A histidine, with a ring that can either stack or hydrogen-bond, stands on a helix of our target, a DUF1844 domain-containing protein from Thermodesulfobacteriota. A leucine lies one turn away, and a loop containing two prolines follows the helix. What should a 69-residue minibinder offer such a surface?

The target sequence, possibly one domain of the protein: MTEDKTEQSRREAEEARAKKAKDDAEKASQKMGDSVFPPVDFSSFVLSLSHAAMMHLGQIPDPQTGETQTNVGFARHTIDTIAMLQEKTKGNLESDEKQLLDNILTELRLAFVRLAK

The starting binder: LLEFFKEIFEGIKKYKRKNPKGDEDVKETIRNGLLFLLKAMRFFYKKMPEEDRKEVRRIMREAEEILAQ

Here is the predicted structure of the unmutated complex.
């Protein structure tokens, strides 16, 4: 019966190591001046992905080059990534976050269909 | 967030300057980019710090002026 305790002890050690790594990273972040960057935000992350998708659809120029490009495969992959995030976060979003995802996916899918025509 | 919107807007304006002939594809790209930007800014407006909203309103007005051309 010691085998069950050994597996539990290994699992607990892994959890403690992961928690220490998270805590150490937070301490390092605070030491580097935590008010320099805006807080991490789910809606802002999704906006960044939608921007990337729009660039691959040729709908928004690349800010660095000032030129457009189309890459249907990358656009589709990015749209699928956002759809995967929607599914993984189902039931765990604020109402405005849910609405943002719904709106973004609708707009990206419409732009994709227009490009594919 | 404000810096993100500013970068997108400046990229669109740079694209417009690089393509002064303004053929149908160029005009459509500028229009679609500005409409995306306006929709995003309208969505995030109330979530932004109040000190940033003045600049966002300026960008929105300039974007709308370009769309009216």
């Amino acid at each position: 019966m010691t085998e069950d305790k050994t597996e539990q002890s290994r699992r607990e050690a892994e959890e403690a190591r992961a928690k220490k790594a998270k805590d150490d990273a937070e301490k390092a972040s605070q030491k580097m001046g935590d008010s320099v960057f805006p807080p991490v935000d789910f809606s802002s992350f999704v906006l960044s992905l939608s921007h990337a998708a729009m660039m691959h659809l040729g709908q928004i120029p690349d800010p660095q080059t000032g030129e457009t490009q189309t890459n249907v495969g990358f656009a589709r992959h990015t749209i699928d990534t956002i759809a995967m995030l929607q599914e993984k976060t189902k039931g765990n979003l604020e109402s405005d976050e849910k609405q943002l995802l719904d709106n973004i996916l609708t707009e990206l899918r419409l732009a994709f269909v227009r490009l594919a025509k | 967030l404000l810096e993100f919107f500013k970068e997108i807007f400046e990229g669109i304006k740079k694209y417009k300057r690089k393509n002064p002939k303004g053929d149908e594809d160029v005009k459509e790209t500028i229009r679609n980019g500005l409409l995306f930007l306006l929709k995003a800014m309208r969505f995030f407006y109330k979530k932004m710090p109040e000190e940033d909203r003045k600049e966002v309103r300026r960008i929105m007005r300039e974007a709308e002026e370009i769309l009216a051309q």

However plausible they seem, all the structures and binding effects here are computed, not measured. Each trial makes substitutions in the reference, the best binder so far. We begin with the starting design, which the modelling cannot place reliably on the target.

Will F5E with F44S let the binder engage the target more strongly? Prediction: no, less strongly. Phenylalanines in the binder's first and second helices give way to an acid and a small polar residue. Losing hydrophobic surface may be the cost, but neither design docks convincingly, so contacts cannot tell us.

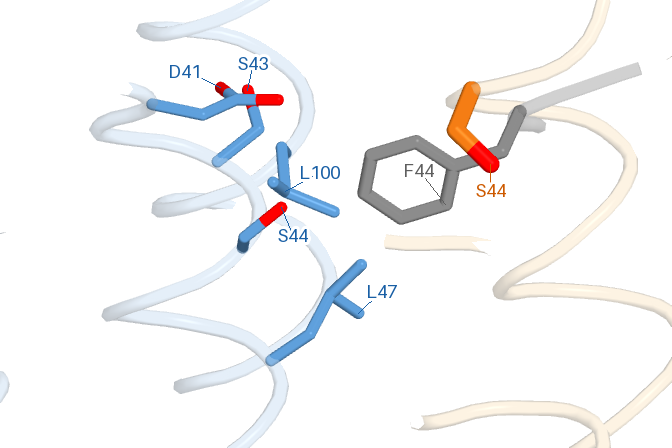
F44S near target Ser43, Ser44 and Leu47, with the old side chain gray, the new one orange and target residues blue, as in all close-ups. In every panel, a dashed line is a polar contact in that particular model; the discussion ignores those that don't recur across predictions.

What do F43N and F44S do to affinity for the target? Prediction: they lower it. Two adjacent rings on the binder's second helix become small polar groups, and the placement stays uncertain. Both trials share F44S, but neither isolates it.

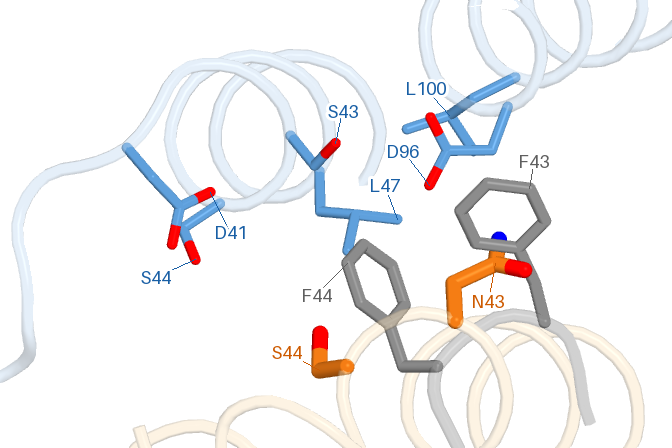
F43N and F44S near target Ser43, Leu47, Asp96 and Leu100.

Suppose we could order the variant with L1Y and F36S: does it bind better or worse than the reference? Prediction: worse. The binder gains a ring at its tip and loses one from its second helix. With no trustworthy pose, we cannot apportion the drop.

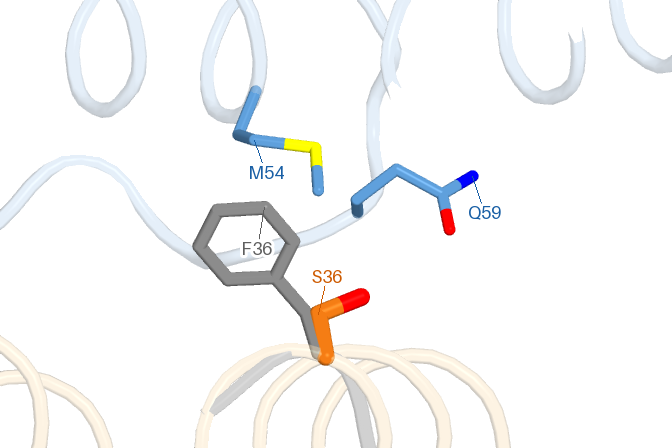
F36S near target Met54 and Gln59, with the old binder laid onto the new pose.

Will Y15K make the binder hold the target more tightly? Prediction: no, about as tightly. A flexible, positive side chain replaces a ring in the binder's first helix. Neither version has a settled position, so this says little about the tyrosine's role.

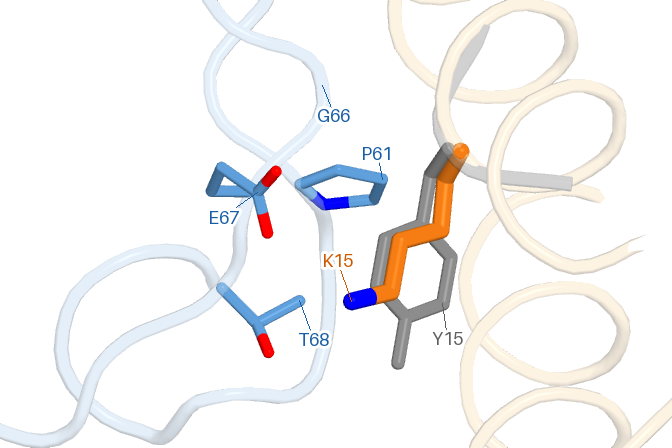
Y15K beside target Pro61, Gly66, Glu67 and Thr68.

How do F36L and A40Y affect affinity? Prediction: they lower it. This pair moves aromatic bulk one turn along the binder's second helix, and again there are no dependable contacts to explain the result. The starting design remains the reference.

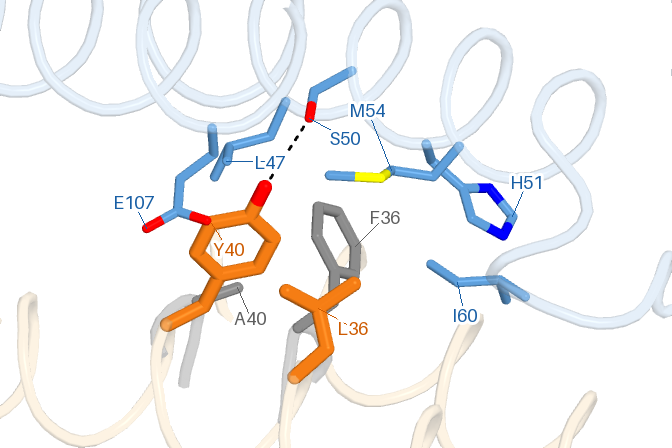
F36L and A40Y near target Leu47, His51, Met54 and Ile60.

Would a variant carrying N32S and F43Y bind better or worse? Prediction: better; binding improves. A credible pose now appears, anchored along the binder's second helix. Binder Ser32 hydrogen-bonds to both the backbone and side chain of target Gln59. Binder Tyr43 rests against target Ser43, Asp96 and Leu100, and hydrogen-bonds to the serine and to the aspartate, including its backbone.

Tyrosine plausibly suits this mixed patch because it adds a hydroxyl to the ring, though we cannot credit either substitution alone. Both go into the new reference.

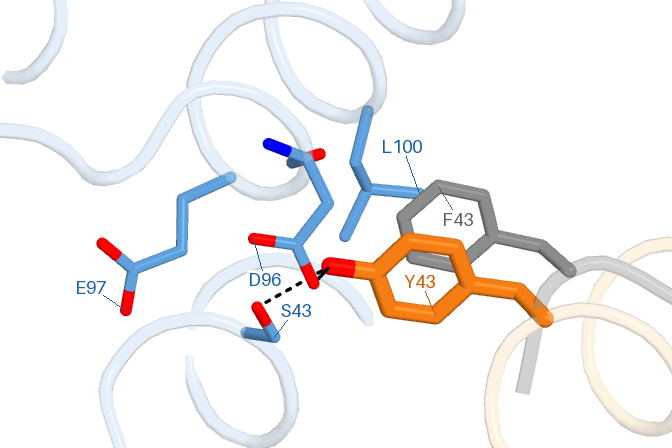
F43Y among target Ser43, Asp96, Glu97 and Leu100.

Will E7N strengthen the binder's grip? Prediction: yes, it binds more strongly. Position 7, in the binder's first helix, only grazes target Pro63 before and after, so contacts do not explain the gain. Removing a negative charge near an acidic target loop might help. E7N is carried forward.

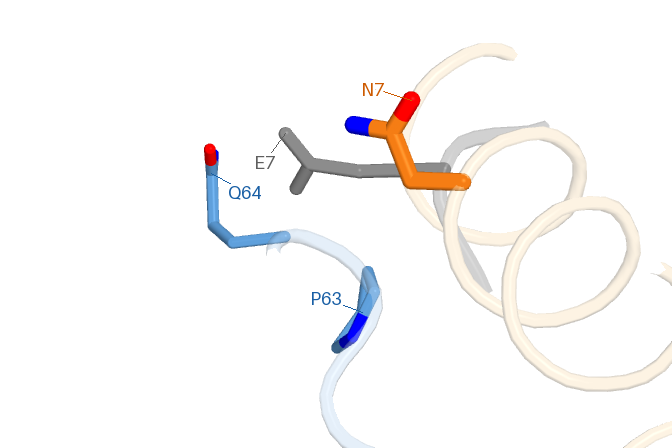
E7N next to target Pro63 and Gln64.

What does F36S alone do to affinity? Prediction: it lowers it sharply. In the reference, binder Phe36 nestles among target Leu47, Ser50, His51, Met54 and Ile60. With serine there, the binder no longer docks reliably. The likely reason is that a small hydroxyl-bearing side chain cannot fill this largely hydrophobic hollow.

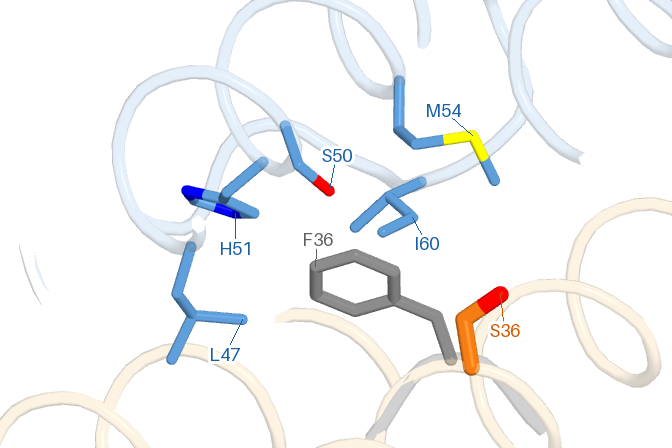
F36S with target Leu47, Ser50, His51, Met54 and Ile60, the variant laid onto the earlier design's pose.

If we order Y15K on the present reference, is binding better or worse? Prediction: worse. Binder Tyr15 lies against Pro61, Gly66 and Thr68 in the target's loop. Lysine keeps the proline and glycine contacts and forms a salt bridge with target Glu67, but loses Thr68.

An exposed charge pair apparently does not repay the loss of a broad ring. The same substitution may have been neutral earlier because that binder had no settled fit to spoil.

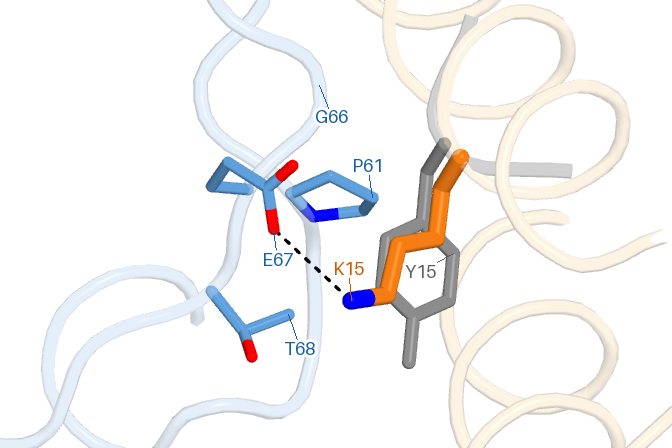
Y15K against the target loop at Pro61, Gly66, Glu67 and Thr68.

Will E64R let the binder engage more strongly? Prediction: no, about as strongly. Position 64 is in the binder's third helix, and neither glutamate nor arginine makes lasting contact with the target, which probably explains why reversing the charge matters so little. The reference stays as it is.

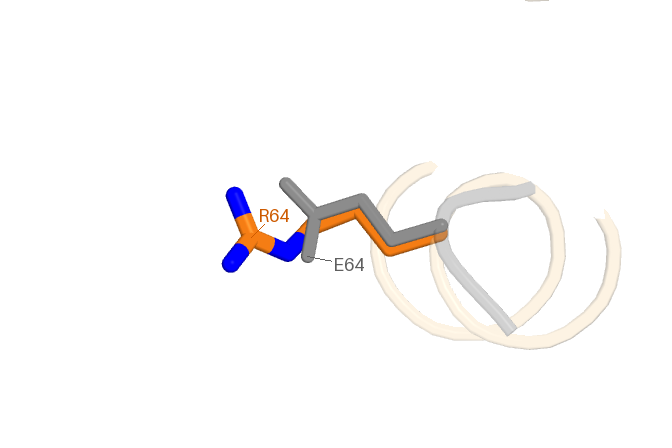
E64R, with no target residue close enough to draw.

What happens to affinity with I8Q and P20K? Prediction: it falls steeply. Ile8, in the binder's first helix, leans on target His51, while binder Pro20 sits in a loop with no regular target contact. The variant has no dependable pose. A polar glutamine may disturb the packing at the histidine, but losing proline could also loosen the binder's loop.

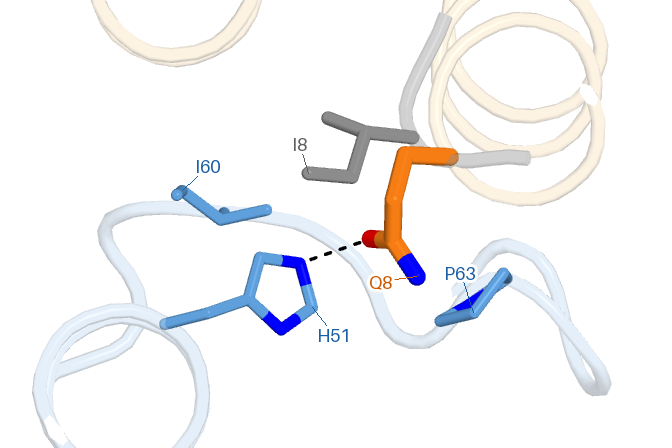
I8Q near target His51, Ile60 and Pro63.

Is the variant with K14R and S32N a better or worse binder to order? Prediction: much worse. Lys14, in the binder's first helix, hydrogen-bonds to the backbone of target Gln64 and touches Thr65 and Gly66. Arginine bonds to the backbone of Pro63 instead and keeps only the Gly66 packing.

Meanwhile, restoring binder Asn32 retains a hydrogen bond to target Gln59 but gives up the backbone bond and the packing there. Serine may fit this close approach better, although the two effects cannot be separated.

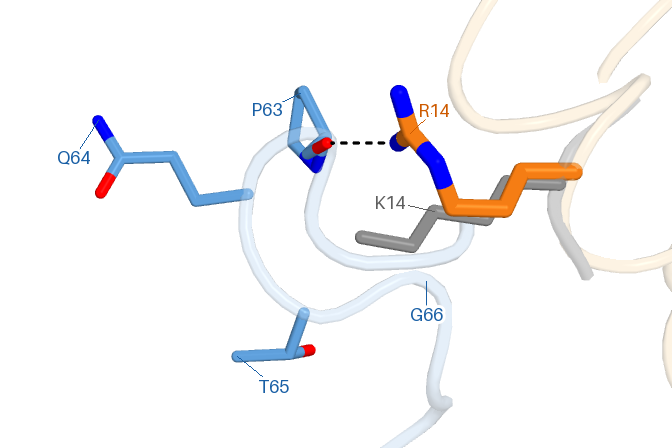
K14R alongside target Pro63, Gln64, Thr65 and Gly66.

Will L1M with K14L give stronger engagement? Prediction: yes, stronger. At the binder's tip, Leu1 hardly reaches target Leu47, whereas the longer, flexible methionine settles against Ser44 and Leu47. Binder Leu14 keeps the contact with target Gly66 while losing Thr65 and the hydrogen bond to Gln64.

That bond is evidently dispensable in this combination. Methionine's added packing could account for the gain, but it is not tested alone. Both substitutions enter the reference.

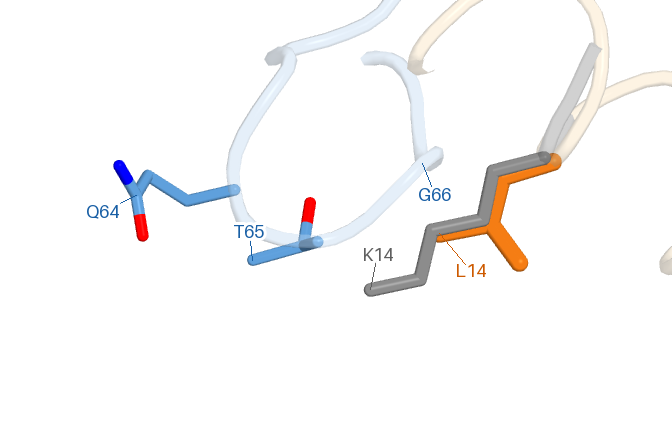
K14L beside target Gln64, Thr65 and Gly66.

What does F44I do to affinity? Prediction: it lowers it greatly. Binder Phe44, in the second helix, covers target Ser43, Ser44 and Leu47, and with isoleucine the pose becomes unreliable. Both residues are hydrophobic, so the ring's reach and flat face probably matter. That also fits the early predicted losses involving F44S.

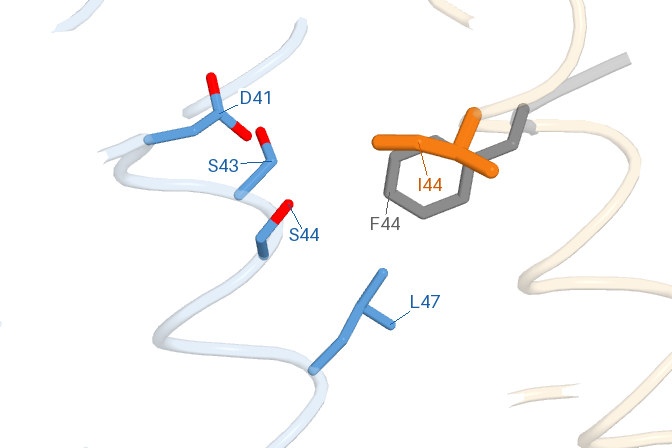
F44I facing target Ser43, Ser44 and Leu47.

Would ordering F4V with A40I give us better or worse binding? Prediction: far worse. Phe4, in the binder's first helix, spans target Leu47 and His51, while valine merely brushes the leucine. Binder position 40 contacts Leu47 as either alanine or isoleucine.

Elsewhere, binder Ile8 gains target Ile60, but binder Phe5 loses Leu47, Thr29 loses Pro61, and Ser32 loses its bond to the Gln59 backbone. Such scattered changes suggest a shifted fit, whether from the missing ring, the added bulk or both.

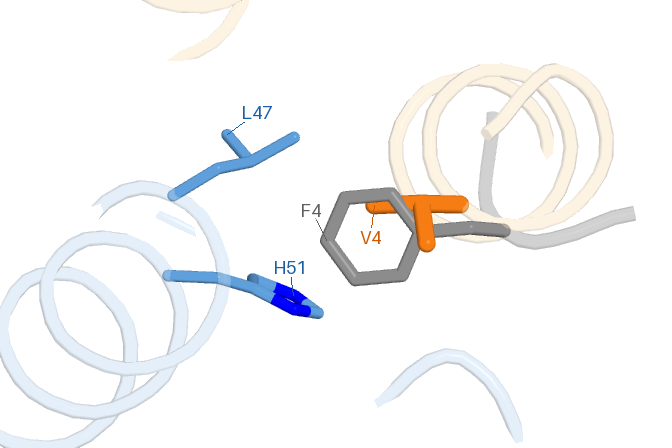
F4V opposite target Leu47 and His51.

Will F5L let the binder engage the target more strongly? Prediction: yes, more strongly. Binder Phe5 presses on target Leu47, and leucine only skims it, yet the neighbouring binder Phe4 gains contact with target Ser48. Perhaps a smaller hydrophobic side chain lets the first helix seat more comfortably. F5L is kept.

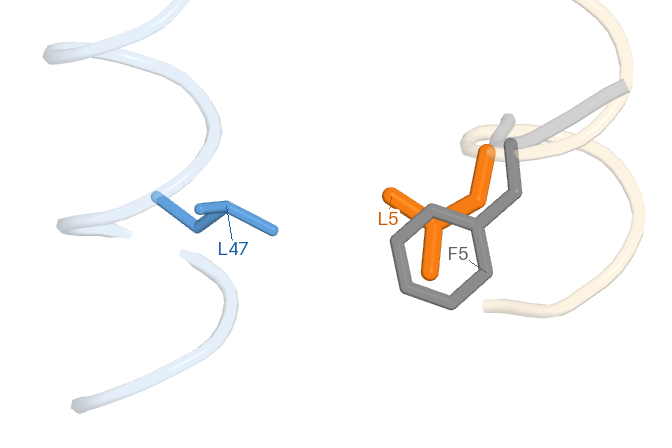
F5L near target Leu47.

That variant is the best design overall, combining L1M, F5L, E7N, K14L, N32S and F43Y. It has a confidently modelled interface and is predicted to bind far better than the start.

Its sequence: MLEFLKNIFEGIKLYKRKNPKGDEDVKETIRSGLLFLLKAMRYFYKKMPEEDRKEVRRIMREAEEILAQ

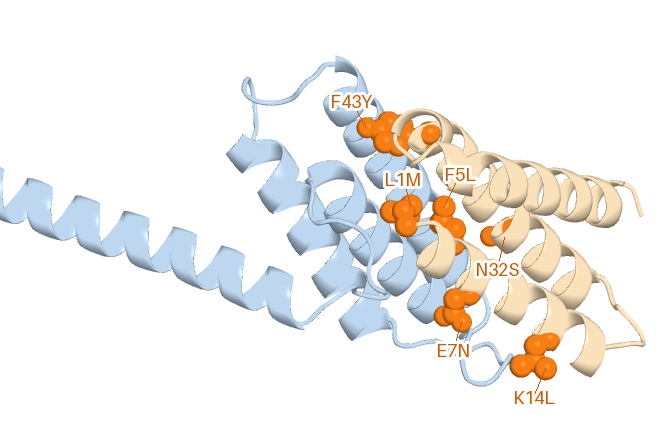
The whole final complex, with the target pale blue, the binder pale orange and side chains that differ from the start as orange spheres.

So what does this target want? The predictions favor hydrophobic cover around its Leu47 and His51. The clearest evidence is for phenylalanines at binder positions 36 and 44, supported by Met1, Phe4, Ile8 and Ala40, with leucine preferred to phenylalanine at 5. Along the target's loop, they favor binder Tyr15 against Pro61, flanked by Ile12 and Thr29, and a small hydrogen-bonding Ser32 at Gln59. Neutral asparagine is preferred to glutamate at binder position 7, and leucine is accommodated at 14.

On the other side, the predictions favor binder Tyr43, offering a ring to target Leu100 and a hydroxyl near Ser43 and Asp96. Binder Lys18, Lys39 and Lys47 form modelled salt bridges with target Glu67, Glu107 and Asp96 respectively, though no trial tests them.

The predictions argue against replacing the rings at binder positions 36 and 44 with smaller side chains, or trading Tyr15 for a salt bridge. On the weaker evidence of paired substitutions, they also discourage shrinking Phe4, enlarging Ala40 or Ser32, and making Ile8 polar.